# Tuning an antibody against a copper-binding helix bundle

The starting design is an antibody Fv that sits across a loop and the neighbouring helices of its target, a four-helix bundle copper-binding protein from Bacillales. All structures and binding outcomes here are computed, not measured.

Target: MMFPRVHKIVQECGAMCEHMASHFLCMPDARSRIHQIQLLRDCATICETLSCYIARRSVFAKAAANLCAYICEVCGNECAKFADRESQMCSRMCLKCAQECRTFAA

Starting design: VH: QVQLVQSGAEVKKPGASVKVSCKASGYTFTDYNINWMRQAPGQGLEWMGWISTYSGITTYADKFQGRVTFTLDTSISTAYMELSRLRSDDTAVYYCARNSEEIGAAAYWGQGTLVTVSS VL: DVVMTQSPLSLPVTLGQPASISCRSSQSLLDSEGKSLLHWYLQKPGQSPQLLIYLASNRASGVPDRFSGSGSGTDFTLKISRVEAEDVGVYYCMQNAGRTITFGQGTKLEIK

Co-folded model of the target and the binder:
Amino acid sequence: MMFPRVHKIVQECGAMCEHMASHFLCMPDARSRIHQIQLLRDCATICETLSCYIARRSVFAKAAANLCAYICEVCGNECAKFADRESQMCSRMCLKCAQECRTFAA
Amino acid sequence: QVQLVQSGAEVKKPGASVKVSCKASGYTFTDYNINWMRQAPGQGLEWMGWISTYSGITTYADKFQGRVTFTLDTSISTAYMELSRLRSDDTAVYYCARNSEEIGAAAYWGQGTLVTVSS
Amino acid sequence: DVVMTQSPLSLPVTLGQPASISCRSSQSLLDSEGKSLLHWYLQKPGQSPQLLIYLASNRASGVPDRFSGSGSGTDFTLKISRVEAEDVGVYYCMQNAGRTITFGQGTKLEIK
Repeated sequence: MMFPRVHKIVQECGAMCEHMASHFLCMPDARSRIHQIQLLRDCATICETLSCYIARRSVFAKAAANLCAYICEVCGNECAKFADRESQMCSRMCLKCAQECRTFAA
Repeated sequence: QVQLVQSGAEVKKPGASVKVSCKASGYTFTDYNINWMRQAPGQGLEWMGWISTYSGITTYADKFQGRVTFTLDTSISTAYMELSRLRSDDTAVYYCARNSEEIGAAAYWGQGTLVTVSS
Repeated sequence: DVVMTQSPLSLPVTLGQPASISCRSSQSLLDSEGKSLLHWYLQKPGQSPQLLIYLASNRASGVPDRFSGSGSGTDFTLKISRVEAEDVGVYYCMQNAGRTITFGQGTKLEIK
């Protein structure tokens, strides 16, 4: 079964965001990352939702993709502010995902 | 080969601004962040912040927030650091550096730019 | 901010003898894969800093095997098995595990 390219990208981005949110909650500097963690959770949630909508061919898939693009952009920009290599990787993944979601919704 | 070439030494008066350029070559400029550090005479290295060459998002160390601005001209693969309201204790060598691909640590450094602030 | 503390700050060493530099962080530098985001730099006289060791123990390209790094979490050591004249300079540890980047104070290595 073949899905649009964006489907895999959205799944990978969502998984990364969920992992990072869980990881940062347990870190000594979690208080400095509260905004980042909240955005990572929002990004993971919208990515999971969009993945489901693409797979079921929901009439709402393009609307969810527009929201996913916005949330991923905001999350990616916040991640870019942190020096650790995982935040930087997540930032680039989220920004790529945002771009692919916008293309899908067009 | 990755190269970062910085602009030349500058002498400034207190209260002025300085803008240091950092021209990158040997790689895709937008793939890696540019860090800025400084080193006062006889002192250690101090991180000033960085700029994402992909998104333009900046992070400034708290000490420099409000006085430093990082910008890019991606058409010529160049990053800029501008420090305003200069004081005598801003006299230092200023470095740009690119992170390494997989570790995020600054691996490739410019030659440094001496900025002297004298009354 | 994560505080990085180096010791000693001055290290006179006889040519051909071993040298050891310690770096301690105020918090754990471990990432989610268990790697320590701690790096070592050498700044030779009149030069820009150069990366020696990344992720606590990996030698950067072109770095001689007489340099080795060890440690995890908060306590790290850089060792030079046999000091050569070209090893003179200031050694810095650096972390990028938190929001910001911080350096140790530096250790000046001199031949005596």

Binder residues are marked heavy or light and numbered sequentially along each chain; unmarked residues are the target's. Heavy Trp50 rests against Phe82, Ala83 and Gln88. The light CDR3 backbone pairs with Ala83 and Asp84, while light CDR1 meets Arg85 and Glu86.

## Step 1

Is the variant with light Ser32Asn and light Glu33Gln a worse binder than the start?

Prediction: Yes, far worse. Light Ser32 hydrogen-bonds to His19 and Glu86, and light Glu33 forms a salt bridge with Arg85. The variant cannot be placed reliably, so disruption of this polar network is only an inference.

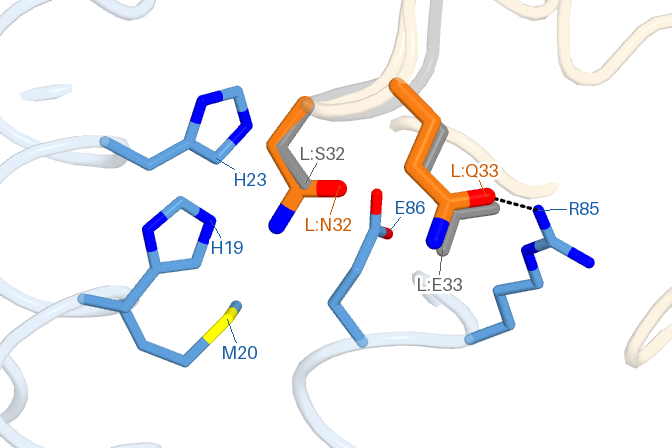
Light Ser32Asn and Glu33Gln near His19, Arg85 and Glu86, with old side chains gray, new ones orange and target residues blue. Here and below, any dashes link polar atoms that lie close in one sampled model; a bond that most other predictions lack is treated as absent in the text.

## Step 2

True or false: heavy Ile103Tyr with light Leu30Asn would boost affinity.

Prediction: False; computed affinity stays level. Before and after, these positions only graze Arg85 and Met27, respectively. The start remains the current lead.

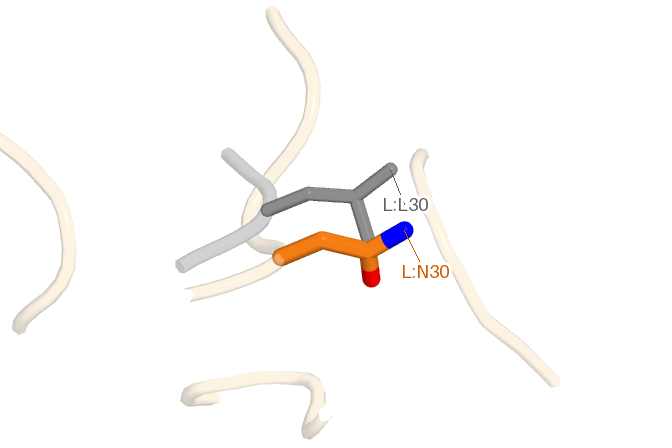
Light Leu30Asn, with no target residue near enough to draw.

## Step 3

Would heavy Asp31Ser with heavy Ile57Arg give a stronger or weaker binder?

Prediction: Weaker. Heavy Arg57 hydrogen-bonds to Asn77 but gives up isoleucine's packing against Ala80 and Lys81. Heavy position 31 loses its backbone bond to Arg92, and heavy Trp50 and Tyr54 leave Phe82 and Leu95. The contacts gained apparently cannot compensate.

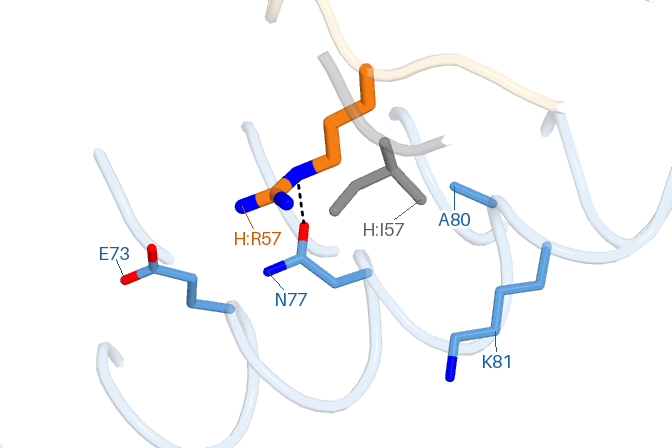
Heavy Ile57Arg beside Asn77, Ala80 and Lys81.

## Step 4

Is combining heavy Asp31Trp, light Asn96Arg and light Gly98Val deleterious?

Prediction: Yes, severely, and no dependable pose emerges. In the current lead, light Asn96 and Gly98 bond backbone to backbone with Asp84 and Ala83. The changes may disturb that close pairing, but none can be blamed alone.

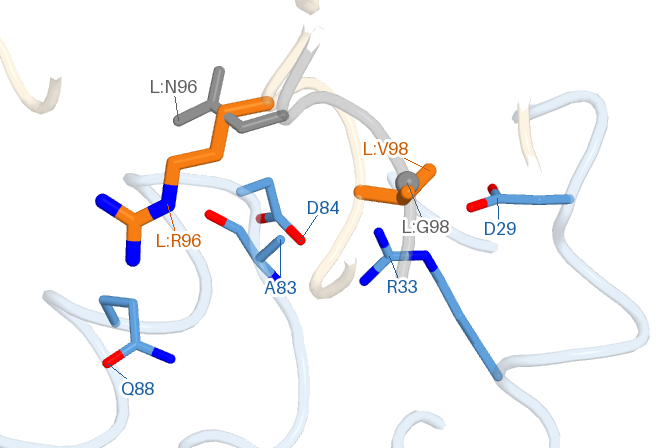
Light Asn96Arg and Gly98Val, overlaid on the earlier pose near Ala83 and Asp84.

## Step 5

Is the binder worse after heavy Ile103Pro, light Asp31Arg and light Ser32Tyr?

Prediction: Yes, much worse, with its placement uncertain. Light Asp31 pairs with Arg85, so reversing its charge plausibly brings repulsion. Tyrosine may also crowd light Ser32's site by His19 and Glu86.

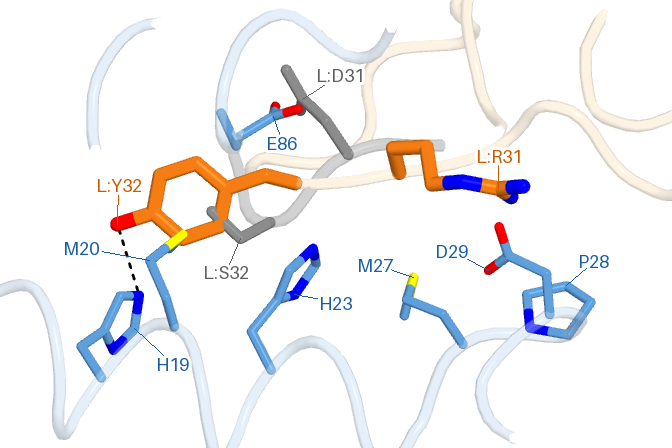
Light Asp31Arg and Ser32Tyr near His19, His23 and Glu86.

## Step 6

What is the binding outcome of heavy Asn33Leu, light Leu30Ile and light Thr100Pro?

Prediction: A large reduction, without a trustworthy pose. Leucine's side chain cannot reproduce heavy Asn33's hydrogen bond to Gln88. Both light positions have little target contact, although proline could reshape light CDR3.

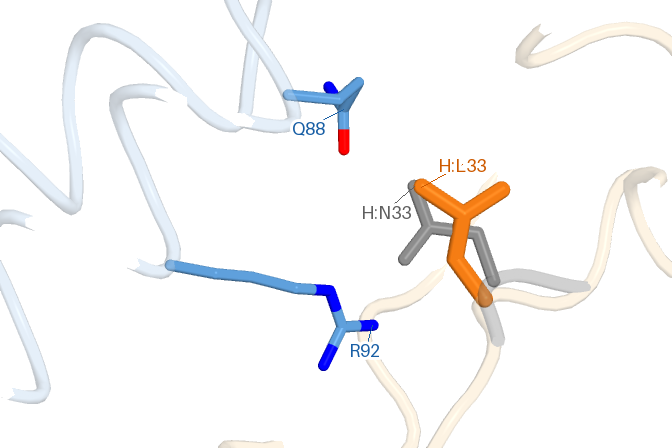
Heavy Asn33Leu, overlaid on the earlier pose near Gln88 and Arg92.

## Step 7

Is the variant with heavy Thr59Trp, light Gly98Val and light Arg99Trp worse at binding?

Prediction: Yes, far worse. Heavy Thr59 bonds to the Lys81 backbone, and both light residues to that of Ala83. Two large rings and a branched valine may obstruct this approach, though the model is too uncertain to show it.

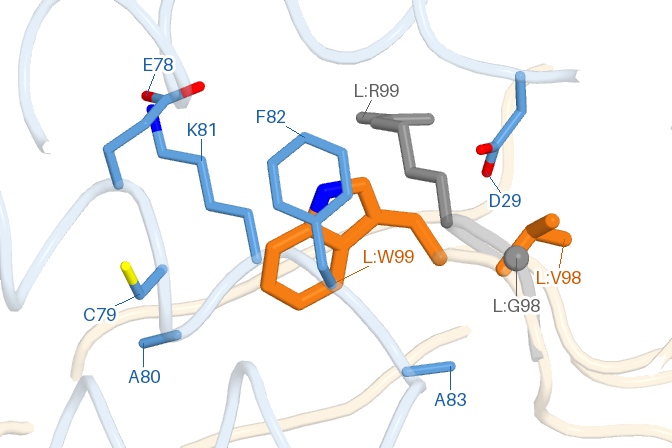
Light Gly98Val and Arg99Trp, overlaid on the earlier pose near Lys81, Phe82 and Ala83.

## Step 8

True or false: light Ser32Tyr with light Ala97Lys would boost affinity.

Prediction: False; expected affinity falls sharply, and no clear pose remains. Light Ala97 bonds to Arg33 through its backbone, while light Ser32 lies against His23. This second setback involving light Tyr32 suggests limited room there, without isolating the cause.

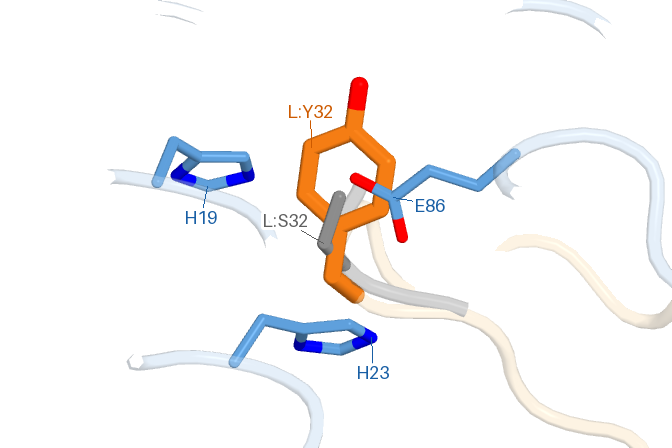
Light Ser32Tyr beside His19, His23 and Glu86.

## Step 9

Would heavy Ser55Arg with light Ala97Ser give a stronger or weaker binder?

Prediction: Stronger, making this the current lead. Heavy Ser55 only brushes Asn77 and Leu95, whereas the longer arginine forms a salt bridge with Glu73. That may outweigh its nearness to Arg102 and light Arg99's lost bond to Ala83. Light Ser97 keeps the backbone bond to Arg33.

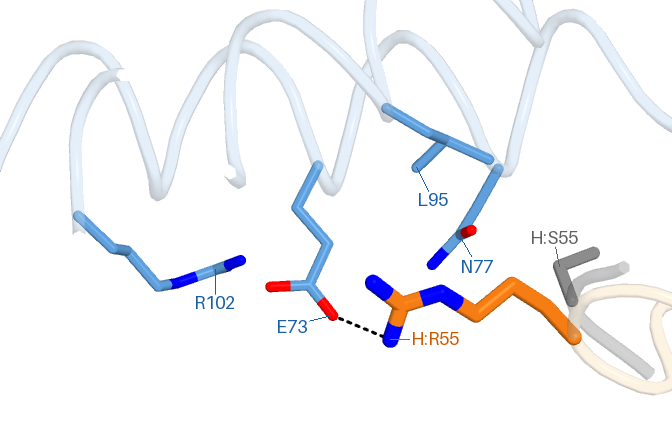
Heavy Ser55Arg among Glu73, Asn77, Leu95 and Arg102.

## Step 10

Is heavy Thr30Gln with heavy Thr59Glu deleterious?

Prediction: Yes, strongly. Heavy Glu59 loses threonine's hydrogen bond to the Lys81 backbone and forms no salt bridge in return. Heavy position 30 loses its faint Arg92 contact, and light Gly98 its bond to Asp84. Nearby opposite charges do not necessarily pair.

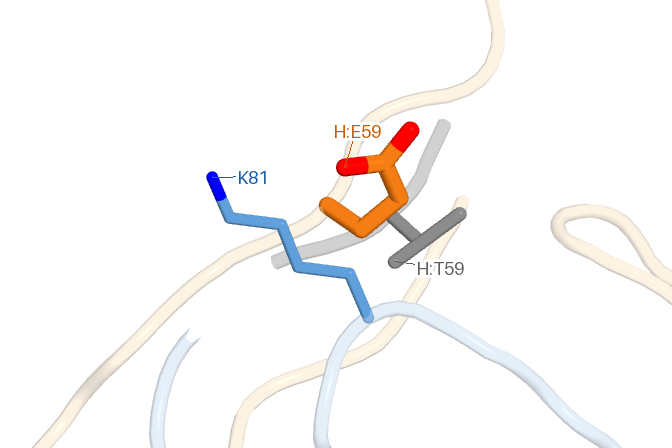
Heavy Thr59Glu beside Lys81.

## Step 11

Is the binder worse after heavy Ile57Val and heavy Ile103Tyr?

Prediction: No, about the same, and neither change is kept. Valine, also branched and hydrophobic, preserves the packing against Asn77, Ala80 and Lys81. Heavy position 103 still only skims Arg85.

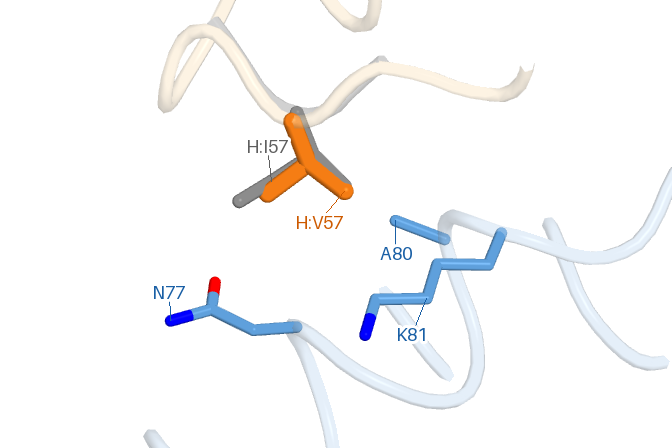
Heavy Ile57Val beside Asn77, Ala80 and Lys81.

## Step 12

What is the binding outcome of light Glu33Asp with light Ser97Asn?

Prediction: A large reduction. Aspartate may be too short for light Glu33's bridge to Arg85, or asparagine may unsettle light Ser97's backbone bond to Arg33. With the pose unresolved, both ideas remain tentative.

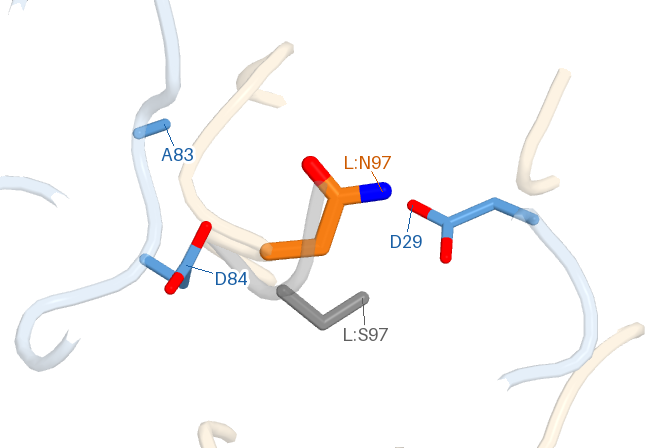
Light Ser97Asn, overlaid on the earlier pose near Asp29, Ala83 and Asp84.

## Step 13

Is the variant with heavy Ser52Phe and light Leu37Asp worse at binding?

Prediction: No, it is better, and both changes carry forward. Heavy Ser52 has no stable contact, but phenylalanine lies against Ala80, Arg92 and Leu95. Heavy Asn33 gains a bond to Arg92, and light Arg99 regains its bond to Ala83. These gains seem to outweigh losses such as light Leu37's packing against Asp84 and Arg85.

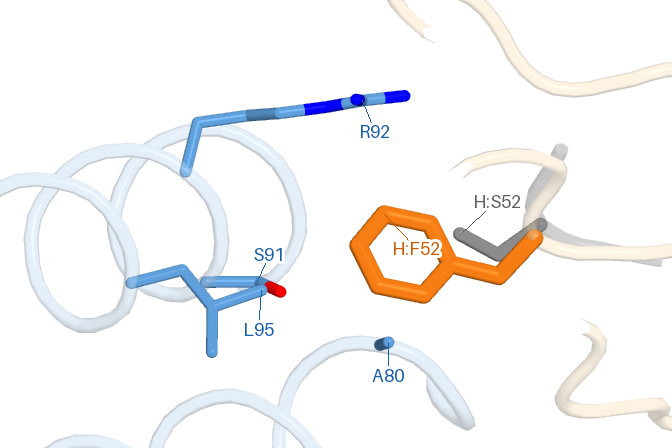
Heavy Ser52Phe among Ala80, Ser91, Arg92 and Leu95.

## Step 14

True or false: heavy Asn99Trp with heavy Glu101Phe would boost affinity.

Prediction: False; modelled affinity stays level, so the current lead stands. The original residues make little or no contact, whereas both rings meet Gln88 and the phenylalanine also reaches Arg92. The contacts do not explain why this brings no benefit.

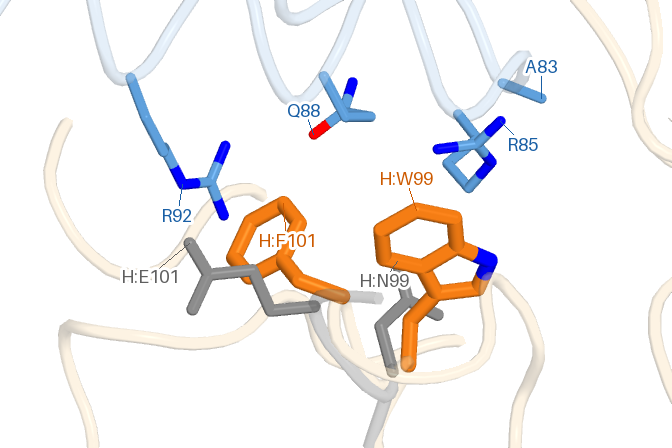
Heavy Asn99Trp and Glu101Phe near Arg85, Gln88 and Arg92.

## Step 15

Would heavy Phe52Leu with light Ser32Thr give a stronger or weaker binder?

Prediction: Weaker. Light Thr32 retains a hydroxyl and the bonds to His19 and Glu86. Leucine, however, only grazes Ala80, Ser91 and Leu95, while heavy Ile57 and Thr59 lose contacts with Lys81. The heavy-chain losses look the likelier cause.

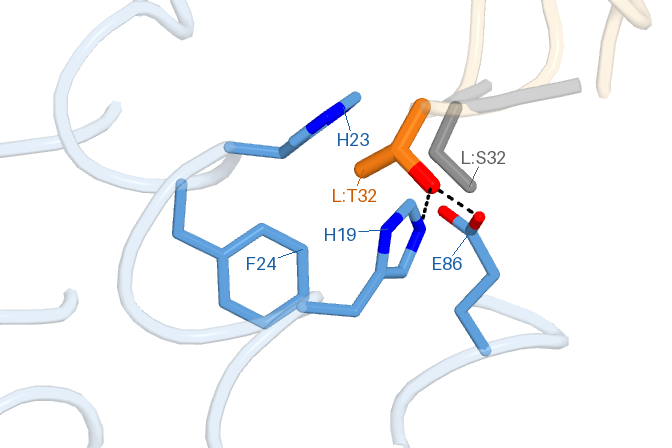
Light Ser32Thr among His19, His23, Phe24 and Glu86.

## Step 16

Is heavy Ile57Phe with heavy Ile103Pro deleterious?

Prediction: Yes, deleterious. Heavy Phe57 keeps Asn77 but loses Lys81, suggesting that a flat ring fits less well than a branched chain. Heavy Pro103 stays marginal to Arg85, though it could alter its loop.

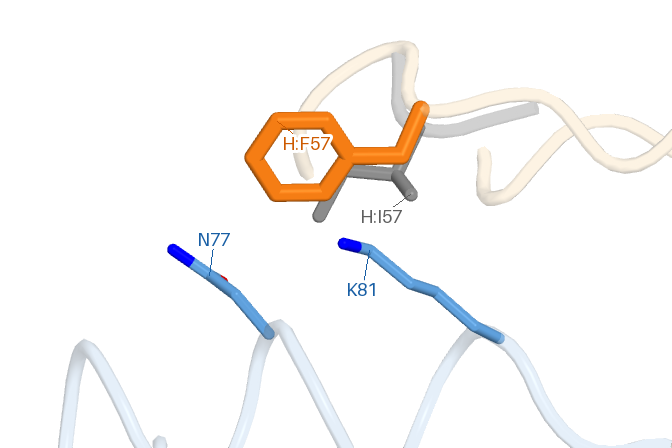
Heavy Ile57Phe beside Asn77 and Lys81.

## Step 17

Is the binder worse after heavy Phe52Asp, heavy Gly104Ser and light Gly98Lys?

Prediction: No, it is expected to bind better, and all three changes are kept. Heavy Ser104 presses against Arg85 and Gln88, where glycine offers little. Light Lys98 adds contact with Asp29 and preserves the backbone bonds to Ala83 and Asp84.

Heavy Asp52 surrenders the ring's packing, but heavy Arg55 trades its Glu73 bridge for contacts with Gly76 and Asn77, and heavy Tyr54 bonds to Gln99. The smaller aspartate may let the arginine settle closer, though no single change can take the credit.

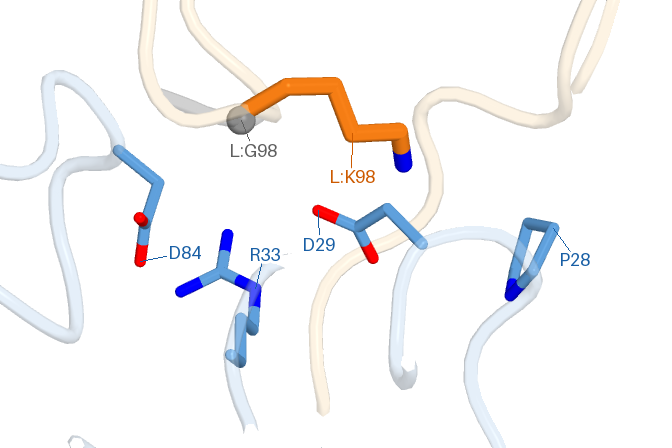
Light Gly98Lys near Pro28, Asp29, Arg33 and Asp84.

## What this target wants

The best design comes from step 17 and is predicted to bind far better than the start. It carries heavy Ser52Asp, Ser55Arg and Gly104Ser, and light Leu37Asp, Ala97Ser and Gly98Lys.

Final design: VH: QVQLVQSGAEVKKPGASVKVSCKASGYTFTDYNINWMRQAPGQGLEWMGWIDTYRGITTYADKFQGRVTFTLDTSISTAYMELSRLRSDDTAVYYCARNSEEISAAAYWGQGTLVTVSS VL: DVVMTQSPLSLPVTLGQPASISCRSSQSLLDSEGKSDLHWYLQKPGQSPQLLIYLASNRASGVPDRFSGSGSGTDFTLKISRVEAEDVGVYYCMQNSKRTITFGQGTKLEIK

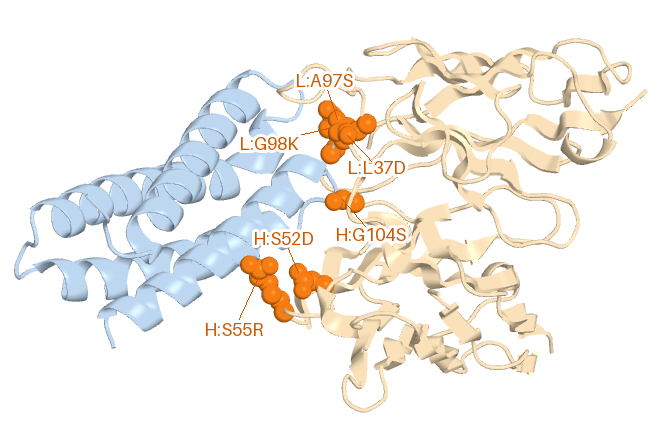
The final complex, with the target pale blue, the binder pale orange and side chains that differ from the start as orange spheres.

In the light chain, the predictions favor backbone pairing of CDR3 with Ala83 and Asp84, an acid at position 31 facing Arg85, and a small hydroxyl at 32 for His19 and Glu86. Light position 98 accepts glycine or lysine; valine appears only in much poorer combinations.

In the heavy chain, they favor asparagine at 33 for Gln88, aromatics at 50 and 54, isoleucine or valine at 57, and threonine at 59 for the Lys81 backbone. Heavy Arg55 and heavy Ser104 accompany gains, as do both phenylalanine and aspartate at heavy 52, depending on context.

The predictions discourage bulk at light 32, charge reversal at light 31, altering light Glu33 or heavy Thr59, and arginine or phenylalanine at heavy 57. Extra aromatics in heavy CDR3 bring no computed gain. Because every step combines changes, these preferences for individual positions remain inferences.